# Shaping an antibody Fv against a Mycoplasma helix-hairpin-helix protein

A phenylalanine on a strand near the target's N-terminus marks this site, flanked by a loop on one side and a hydrophobic patch on the other. The target is a Mycoplasma sp. DNA polymerase helix-hairpin-helix motif domain-containing protein, possibly just one domain of it. None of these antibodies has been made or assayed, so all structures and binding effects are predictions.

Target: MSRGFKFRNIDIYRSLEKTFILHEDNESLIIPLMAIDGLGEQVAKNIVVEREKGSFISEKDFIDRTKINKTQLGKLKALDILNFN

Starting Fv: VH: EVQLVESGAEVKKPGASVKVSCKASGYTFTHHAMHWVRQAPGQRLEWMGWILPDNGITKYSQKFQDRVTITRDTSASTAYMELSSLRSEDTAIYYCARLEFNKDKSAKEPPPAYFQYWGQGTLVTVSS VL: QSALTQPASVSGSPGQSITISCTGTSSDVEYLNSVSWFQQHPGKAPKLMLYDVSKRPSGVSSRFSGSKSGNTASLTISGLQAEDEADYYCSSSADGLIWVFGGGTKLTVL

Here is the predicted structure of the unmutated complex.
Amino acid sequence: MSRGFKFRNIDIYRSLEKTFILHEDNESLIIPLMAIDGLGEQVAKNIVVEREKGSFISEKDFIDRTKINKTQLGKLKALDILNFN
Amino acid sequence: EVQLVESGAEVKKPGASVKVSCKASGYTFTHHAMHWVRQAPGQRLEWMGWILPDNGITKYSQKFQDRVTITRDTSASTAYMELSSLRSEDTAIYYCARLEFNKDKSAKEPPPAYFQYWGQGTLVTVSS
Amino acid sequence: QSALTQPASVSGSPGQSITISCTGTSSDVEYLNSVSWFQQHPGKAPKLMLYDVSKRPSGVSSRFSGSKSGNTASLTISGLQAEDEADYYCSSSADGLIWVFGGGTKLTVL
């Protein structure tokens, strides 16, 4: 049975590299990291692996752990999905 | 009833751009990704990219990423595909297609996805 | 360039069954996890015949069936009819991000 889904923004702590995830509400899908054009598979994998080791505590920490380049980082910032405390 | 109605045929010269529209009706426009697929005469179907209308996120085929721009106007329930720097080999029919997800009782992840609804196609001819 | 390979043509006589194959590259078994099949008559948009390997949308004849074995998906048309003469395409996406169509198969009904 098909139907429409709301699309939830990319979530650094939940999104998979390439695969949409059905949200717990069963009415929305979480957008994968590689939906961002130019975000390579290795950087996406690094995000998924590194977030399991602990939260990202700063932009520098994120860059160091994921090896994201300046262009890719700019795309993530434009989507307002990075939140460091 | 779900309908996708595309803009009319276009004739363009090499180097120009073309912008094809796809007006959607009969469903909640923002709850489905919209894809663009083209077919040159006598050739295979070729996926170009998609847009998530709610937030404007796009994904493009590697082949087209430098020349294609997909946009939408949610208030008009309309998606657009713009292809720049046209060449003669860009002569093709351009289709919009709505992505479906099967939310059946299957716990499959991701849910199975497919294209049930297609626009009628827009012929773009690129010639001198 | 396509990750999905189809035979260029197949033929059959009315009443026979025919099968069209769609083979992924050797390492991309997941491409076939949600295979769709499309029928396209000349001058028409593609029509969805099967999705998720074997599921039929409403209004599609039970003569159309699908299966998968390894990295090959198959569309079988039983009770072949003249109107089945068309081009047939498989498509898939392993993850929902990148979509691929097979090269297409011309079915001739003799």

Numbering is sequential along each chain. Initially, heavy-chain Leu52 and Phe101 pack on that phenylalanine, target Phe7, while light-chain Leu97 covers target Pro32, Met34 and Ala35. Each design is compared with its parent, the best sequence so far.

## 1. Heavy-chain Asn55 to Lys and Ala107 to Val

This variant is thought to leave the Fv better able to bind the target. In CDR-H2, Asn55 only grazes target Ile31, whereas the longer lysine packs on target Asn9. Position 107 in CDR-H3 makes no lasting contact either way, and heavy-chain Phe101 loses its backbone hydrogen bond to target Arg3. The lysine's reach may help, but neither mutation is isolated. Both enter the parent.

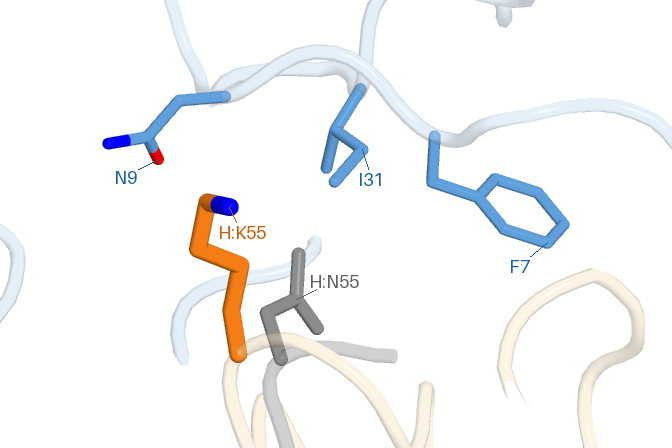
Heavy-chain Asn55 to Lys near target Phe7, Asn9 and Ile31, with the old side chain gray, the new one orange and the target blue. Each close-up shows one of several predicted models, with close polar atoms joined by dashes; the discussion ignores those that don't recur across predictions.

## 2. Heavy-chain His31 to Val

Once valine is introduced, the predicted interaction weakens. His31 in CDR-H1 lies against target Gly4, Phe5 and Lys6, with a backbone hydrogen bond to Phe5. Valine keeps the Lys6 packing and bonds to the Phe7 backbone instead, while heavy-chain His32 loses target Gly4. Contacts gained elsewhere, including a salt bridge from heavy-chain Lys55 to target Asp80, apparently fail to compensate.

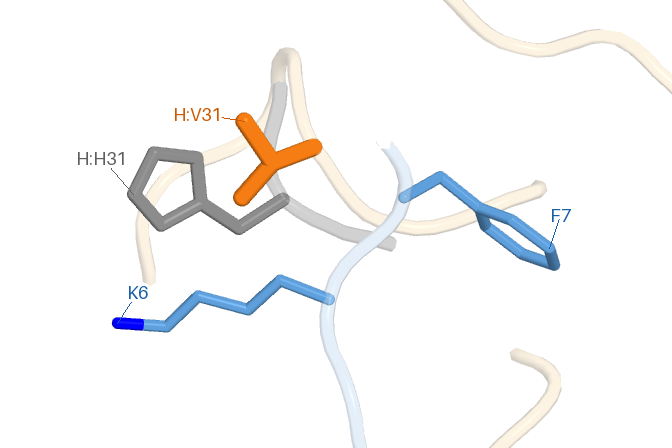
Heavy-chain His31 to Val beside target Lys6 and Phe7, with the old binder overlaid on the new pose.

## 3. Heavy-chain Phe101 to Leu

After this mutation, the computed affinity is lower. The CDR-H3 phenylalanine spans target Phe5, Phe7 and Leu29. Leucine restores the backbone bond to target Arg3 but packs only on Phe5, suggesting that this hydrophobic cluster needs the ring's breadth.

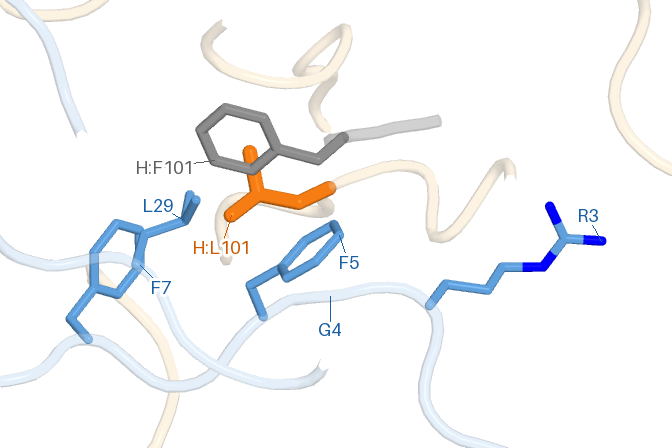
Heavy-chain Phe101 to Leu among target Arg3, Gly4, Phe5, Phe7 and Leu29.

## 4. Heavy-chain Phe101 to Val and Tyr114 to His

Modelled binding, given this pair, drops. Valine still meets target Phe5, Phe7 and Leu29 and adds a backbone bond to Phe5, while heavy-chain His31 lets go of target Gly4 and Phe5. In CDR-H3, Tyr114 brushes target Ser2, but histidine has no stable contact. Valine may bury less surface than a ring, though either mutation could be responsible.

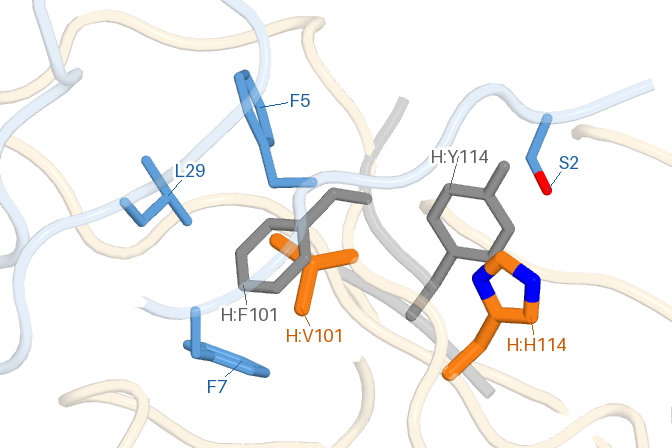
Heavy-chain Phe101 to Val and Tyr114 to His with target Ser2, Phe5, Phe7 and Leu29.

## 5. Heavy-chain Ala33 to Trp and Tyr114 to Thr

The Fv is expected to be less able to bind with these mutations. Ala33 in CDR-H1 hardly reaches target Phe7, whereas tryptophan packs on Phe7, Phe20 and Ile31. Threonine gives up the faint contact with target Ser2, and heavy-chain His31 again leaves target Gly4 and Phe5. The indole may crowd the site, but its effect cannot be separated from the threonine's.

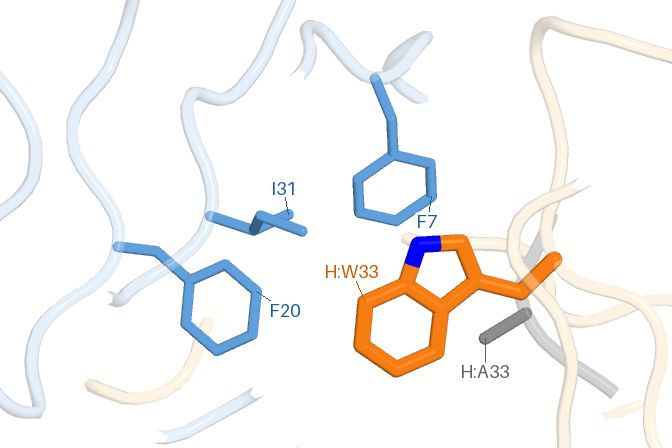
Heavy-chain Ala33 to Trp against target Phe7, Phe20 and Ile31.

## 6. Heavy-chain Phe101 to Val and Tyr114 to Arg

With these two in place, the modelled interaction weakens. Valine contacts the same target residues as in design 4, and arginine finds no steady partner. Swapping histidine for a longer, charged side chain offers no rescue, consistent with a cost from losing Phe101, Tyr114 or both.

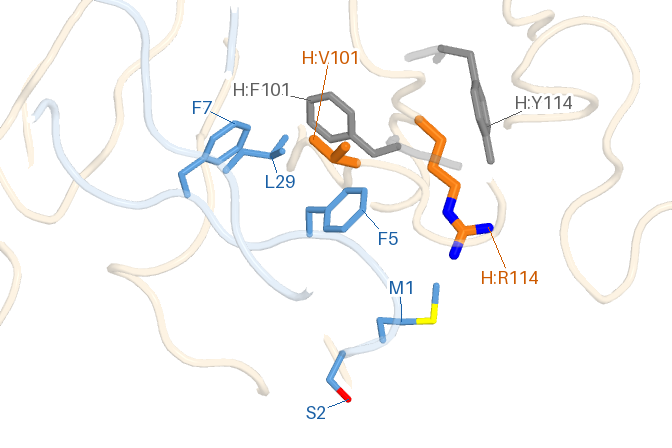
Heavy-chain Phe101 to Val and Tyr114 to Arg near target Met1, Ser2, Phe5, Phe7 and Leu29.

## 7. Heavy-chain Ile57 to Val

After this mutation, the predicted affinity is much lower. Ile57 in CDR-H2 rests on target Ala35 and Leu79, both in helices. Valine keeps these and adds target Ile10 and Ile31, while heavy-chain His31 moves its backbone bond from target Phe5 to Phe7. The contacts do not explain so large a penalty; perhaps the shorter side chain fills the patch poorly.

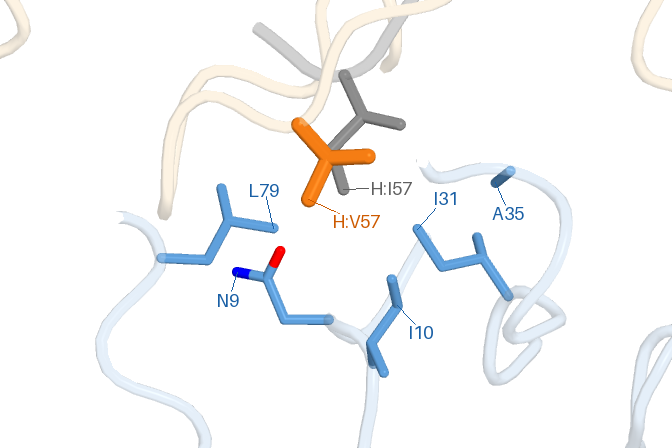
Heavy-chain Ile57 to Val among target Asn9, Ile10, Ile31, Ala35 and Leu79.

## 8. Heavy-chain Ile57 to Val and Tyr114 to Ser

Computed binding, given these mutations, drops sharply. Valine adds target Ile10 to the Ala35 and Leu79 contacts, serine loses the slight touch on target Ser2, and the pose shifts. Valine alone already carries a large predicted penalty, so the serine need not be the cause.

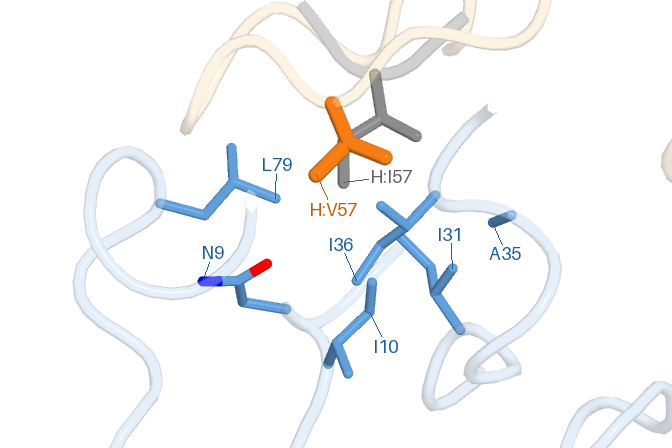
Heavy-chain Ile57 to Val with target Asn9, Ile10, Ile31, Ala35, Ile36 and Leu79.

## 9. Light-chain Leu97 to Tyr

The tyrosine variant is thought to be far less able to bind. In the parent, this CDR-L3 leucine sits against target Lys18, Met34 and Ala35. With tyrosine, the Fv cannot be placed reliably, so new contacts are unknown. A long, rigid phenol may not fit where a compact aliphatic group does.

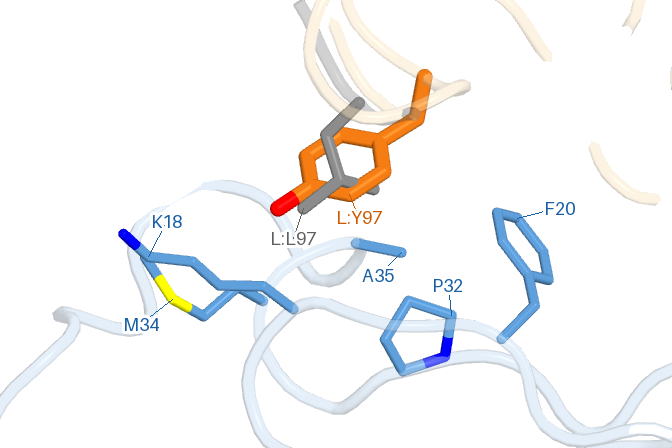
Light-chain Leu97 to Tyr near target Lys18, Phe20, Pro32, Met34 and Ala35.

## 10. Heavy-chain Glu109 to Val and Tyr114 to Phe

Once both are introduced, the predicted interaction weakens. Glu109 in CDR-H3 skims target Leu22, and valine only skims Thr19 through Leu22. Phenylalanine, lacking tyrosine's hydroxyl, loses the marginal contact with target Ser2. Such peripheral changes leave the result unexplained.

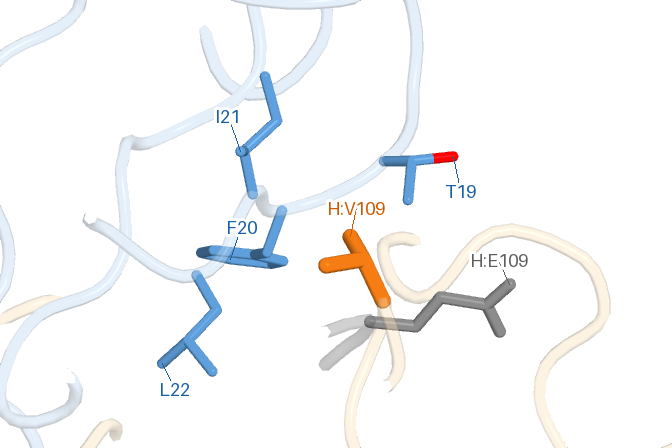
Heavy-chain Glu109 to Val alongside target Thr19, Phe20, Ile21 and Leu22.

## 11. Heavy-chain Leu52 to Trp

After this mutation, the computed affinity is higher. Leu52 in CDR-H2 packs on target Phe7 and Ile31. Tryptophan keeps both and extends to Arg8 and Asn9, so its broad face probably covers the strand better. Heavy-chain Ala33 now packs on target Phe7, and heavy-chain His31 bonds to that residue's backbone. That His31 shift also occurs in design 7, so it is unlikely to explain the gain by itself. Trp52 joins the parent.

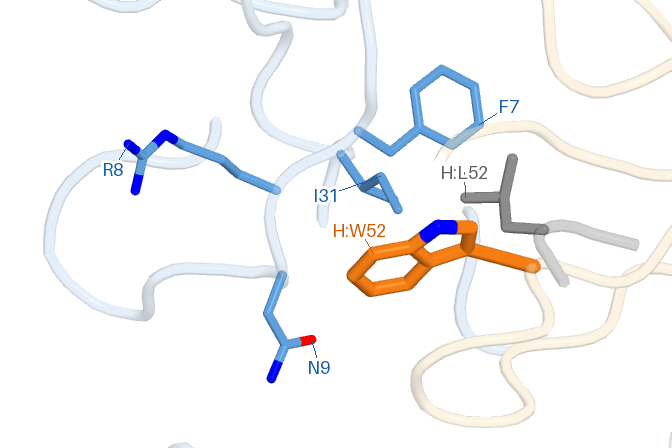
Heavy-chain Leu52 to Trp against target Phe7, Arg8, Asn9 and Ile31.

## 12. Heavy-chain Lys55 to Val and Phe101 to Met

Predicted binding, given this pair, falls steeply. In the parent, Lys55 meets target Asn9, and Phe101 packs on target Phe5, Phe7, Phe20 and Leu29. The variant has no dependable pose to inspect. Flexible methionine may be a poor substitute for the ring, but shortening position 55 could also contribute.

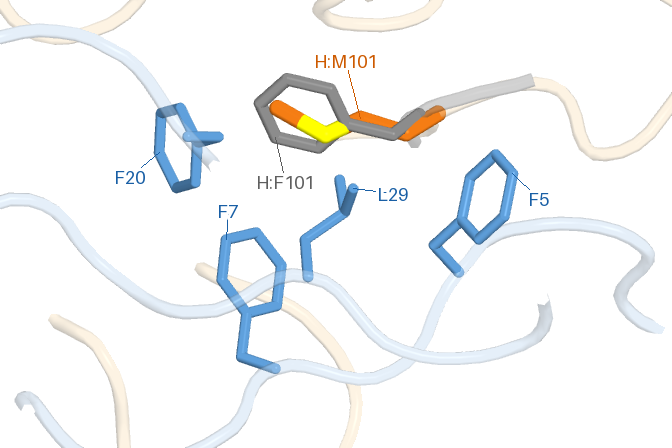
Heavy-chain Phe101 to Met near target Phe5, Phe7, Phe20 and Leu29.

## 13. Heavy-chain His31 to Trp and Trp52 to Tyr

This variant is expected to leave the Fv far less able to bind. Trp31 merely repeats histidine's contacts with target Lys6 and Phe7. Tyr52 keeps target Phe7 and Ile31 and hydrogen-bonds to the Phe7 backbone, but loses Arg8 and Asn9. Reduced coverage would fit design 11, although bulk at position 31 may also hurt.

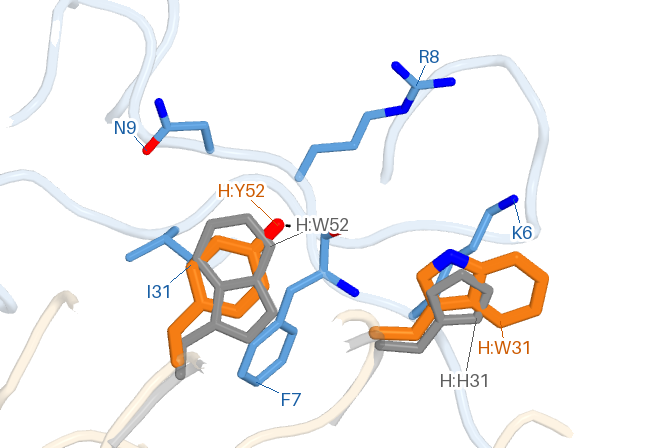
Heavy-chain His31 to Trp and Trp52 to Tyr along target Lys6, Phe7, Arg8, Asn9 and Ile31.

## 14. Heavy-chain His31 to Asn and Arg98 to Ala

With these mutations, the modelled interaction strengthens. Asparagine preserves the packing on target Lys6 and the backbone bond to target Phe7. At the base of CDR-H3, alanine drops arginine's slight contact with target Ser2. The contacts offer no explanation, and neither mutation can take sole credit. Both are carried forward.

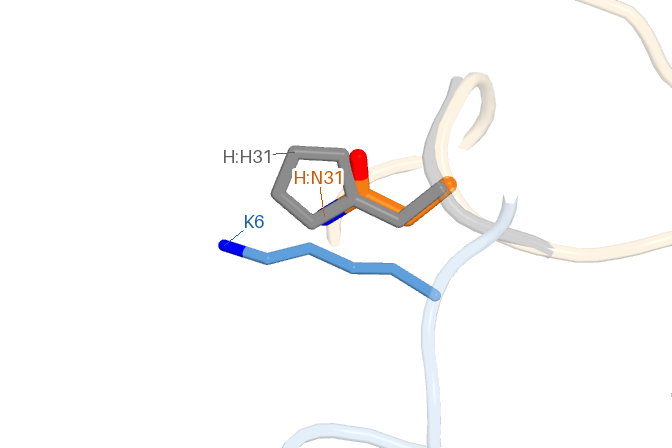
Heavy-chain His31 to Asn beside target Lys6.

## 15. Heavy-chain His32 to Tyr and Ile57 to Leu

After these mutations, the predicted affinity is higher. In CDR-H1, tyrosine trades histidine's hydrogen bond to the target Phe5 backbone for packing on Phe5 and Lys6. Leu57 keeps target Ala35 and Leu79 and exchanges Ile10 for Ile31 and Ile36. Unlike valine, it preserves isoleucine's volume while moving the branch outward. Either change could improve the fit, and both are kept.

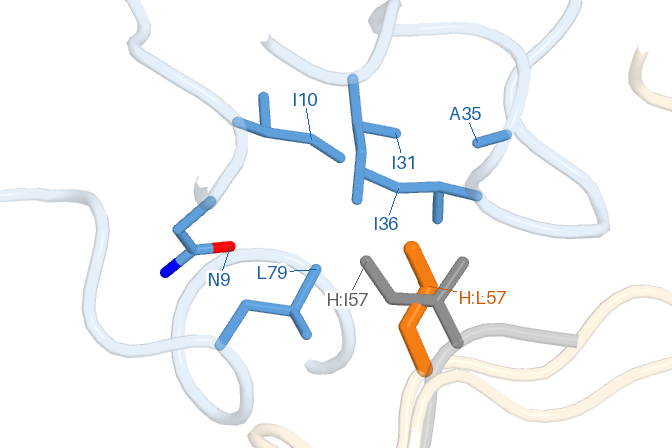
Heavy-chain Ile57 to Leu among target Asn9, Ile10, Ile31, Ala35, Ile36 and Leu79.

## What the target wants from a binder

Design 15 is the best overall, with a confidently modelled interface and predicted binding far above the start. It carries heavy-chain Asn31, Tyr32, Trp52, Lys55, Leu57, Ala98 and Val107.

Final Fv: VH: EVQLVESGAEVKKPGASVKVSCKASGYTFTNYAMHWVRQAPGQRLEWMGWIWPDKGLTKYSQKFQDRVTITRDTSASTAYMELSSLRSEDTAIYYCAALEFNKDKSVKEPPPAYFQYWGQGTLVTVSS VL: QSALTQPASVSGSPGQSITISCTGTSSDVEYLNSVSWFQQHPGKAPKLMLYDVSKRPSGVSSRFSGSKSGNTASLTISGLQAEDEADYYCSSSADGLIWVFGGGTKLTVL

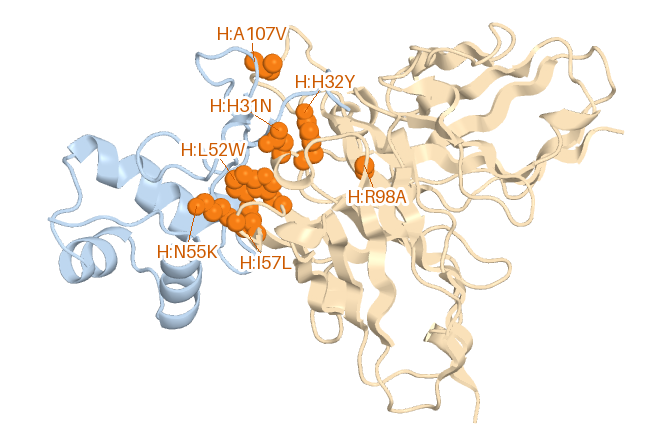
The final complex, with the target pale blue, the Fv pale orange and side chains that differ from the start as orange spheres.

The predictions favor large aromatics around target Phe7: heavy-chain Trp52 reaching toward Arg8 and Asn9, and heavy-chain Phe101 covering Phe5, Phe20 and Leu29. Around target Ala35, they favor leucine-sized aliphatic groups at heavy-chain 57 and light-chain 97.

Polar contacts frame this core. Heavy-chain Asn31 and Phe101 bond to the target backbone, and heavy-chain Lys59 and Lys103 form salt bridges with target Asp37 and Glu27, though those lysines are never varied. Heavy-chain Asn31, Tyr32 and Lys55 are supported only as members of paired mutations.

The predictions argue against valine at heavy-chain 31 or 57, leucine at heavy-chain 101 and tyrosine at light-chain 97. Every design replacing heavy-chain Tyr114 also fares worse, though always alongside another mutation. Extra contacts alone are a poor guide here, and the models seem to favor side chains whose size and shape match each patch.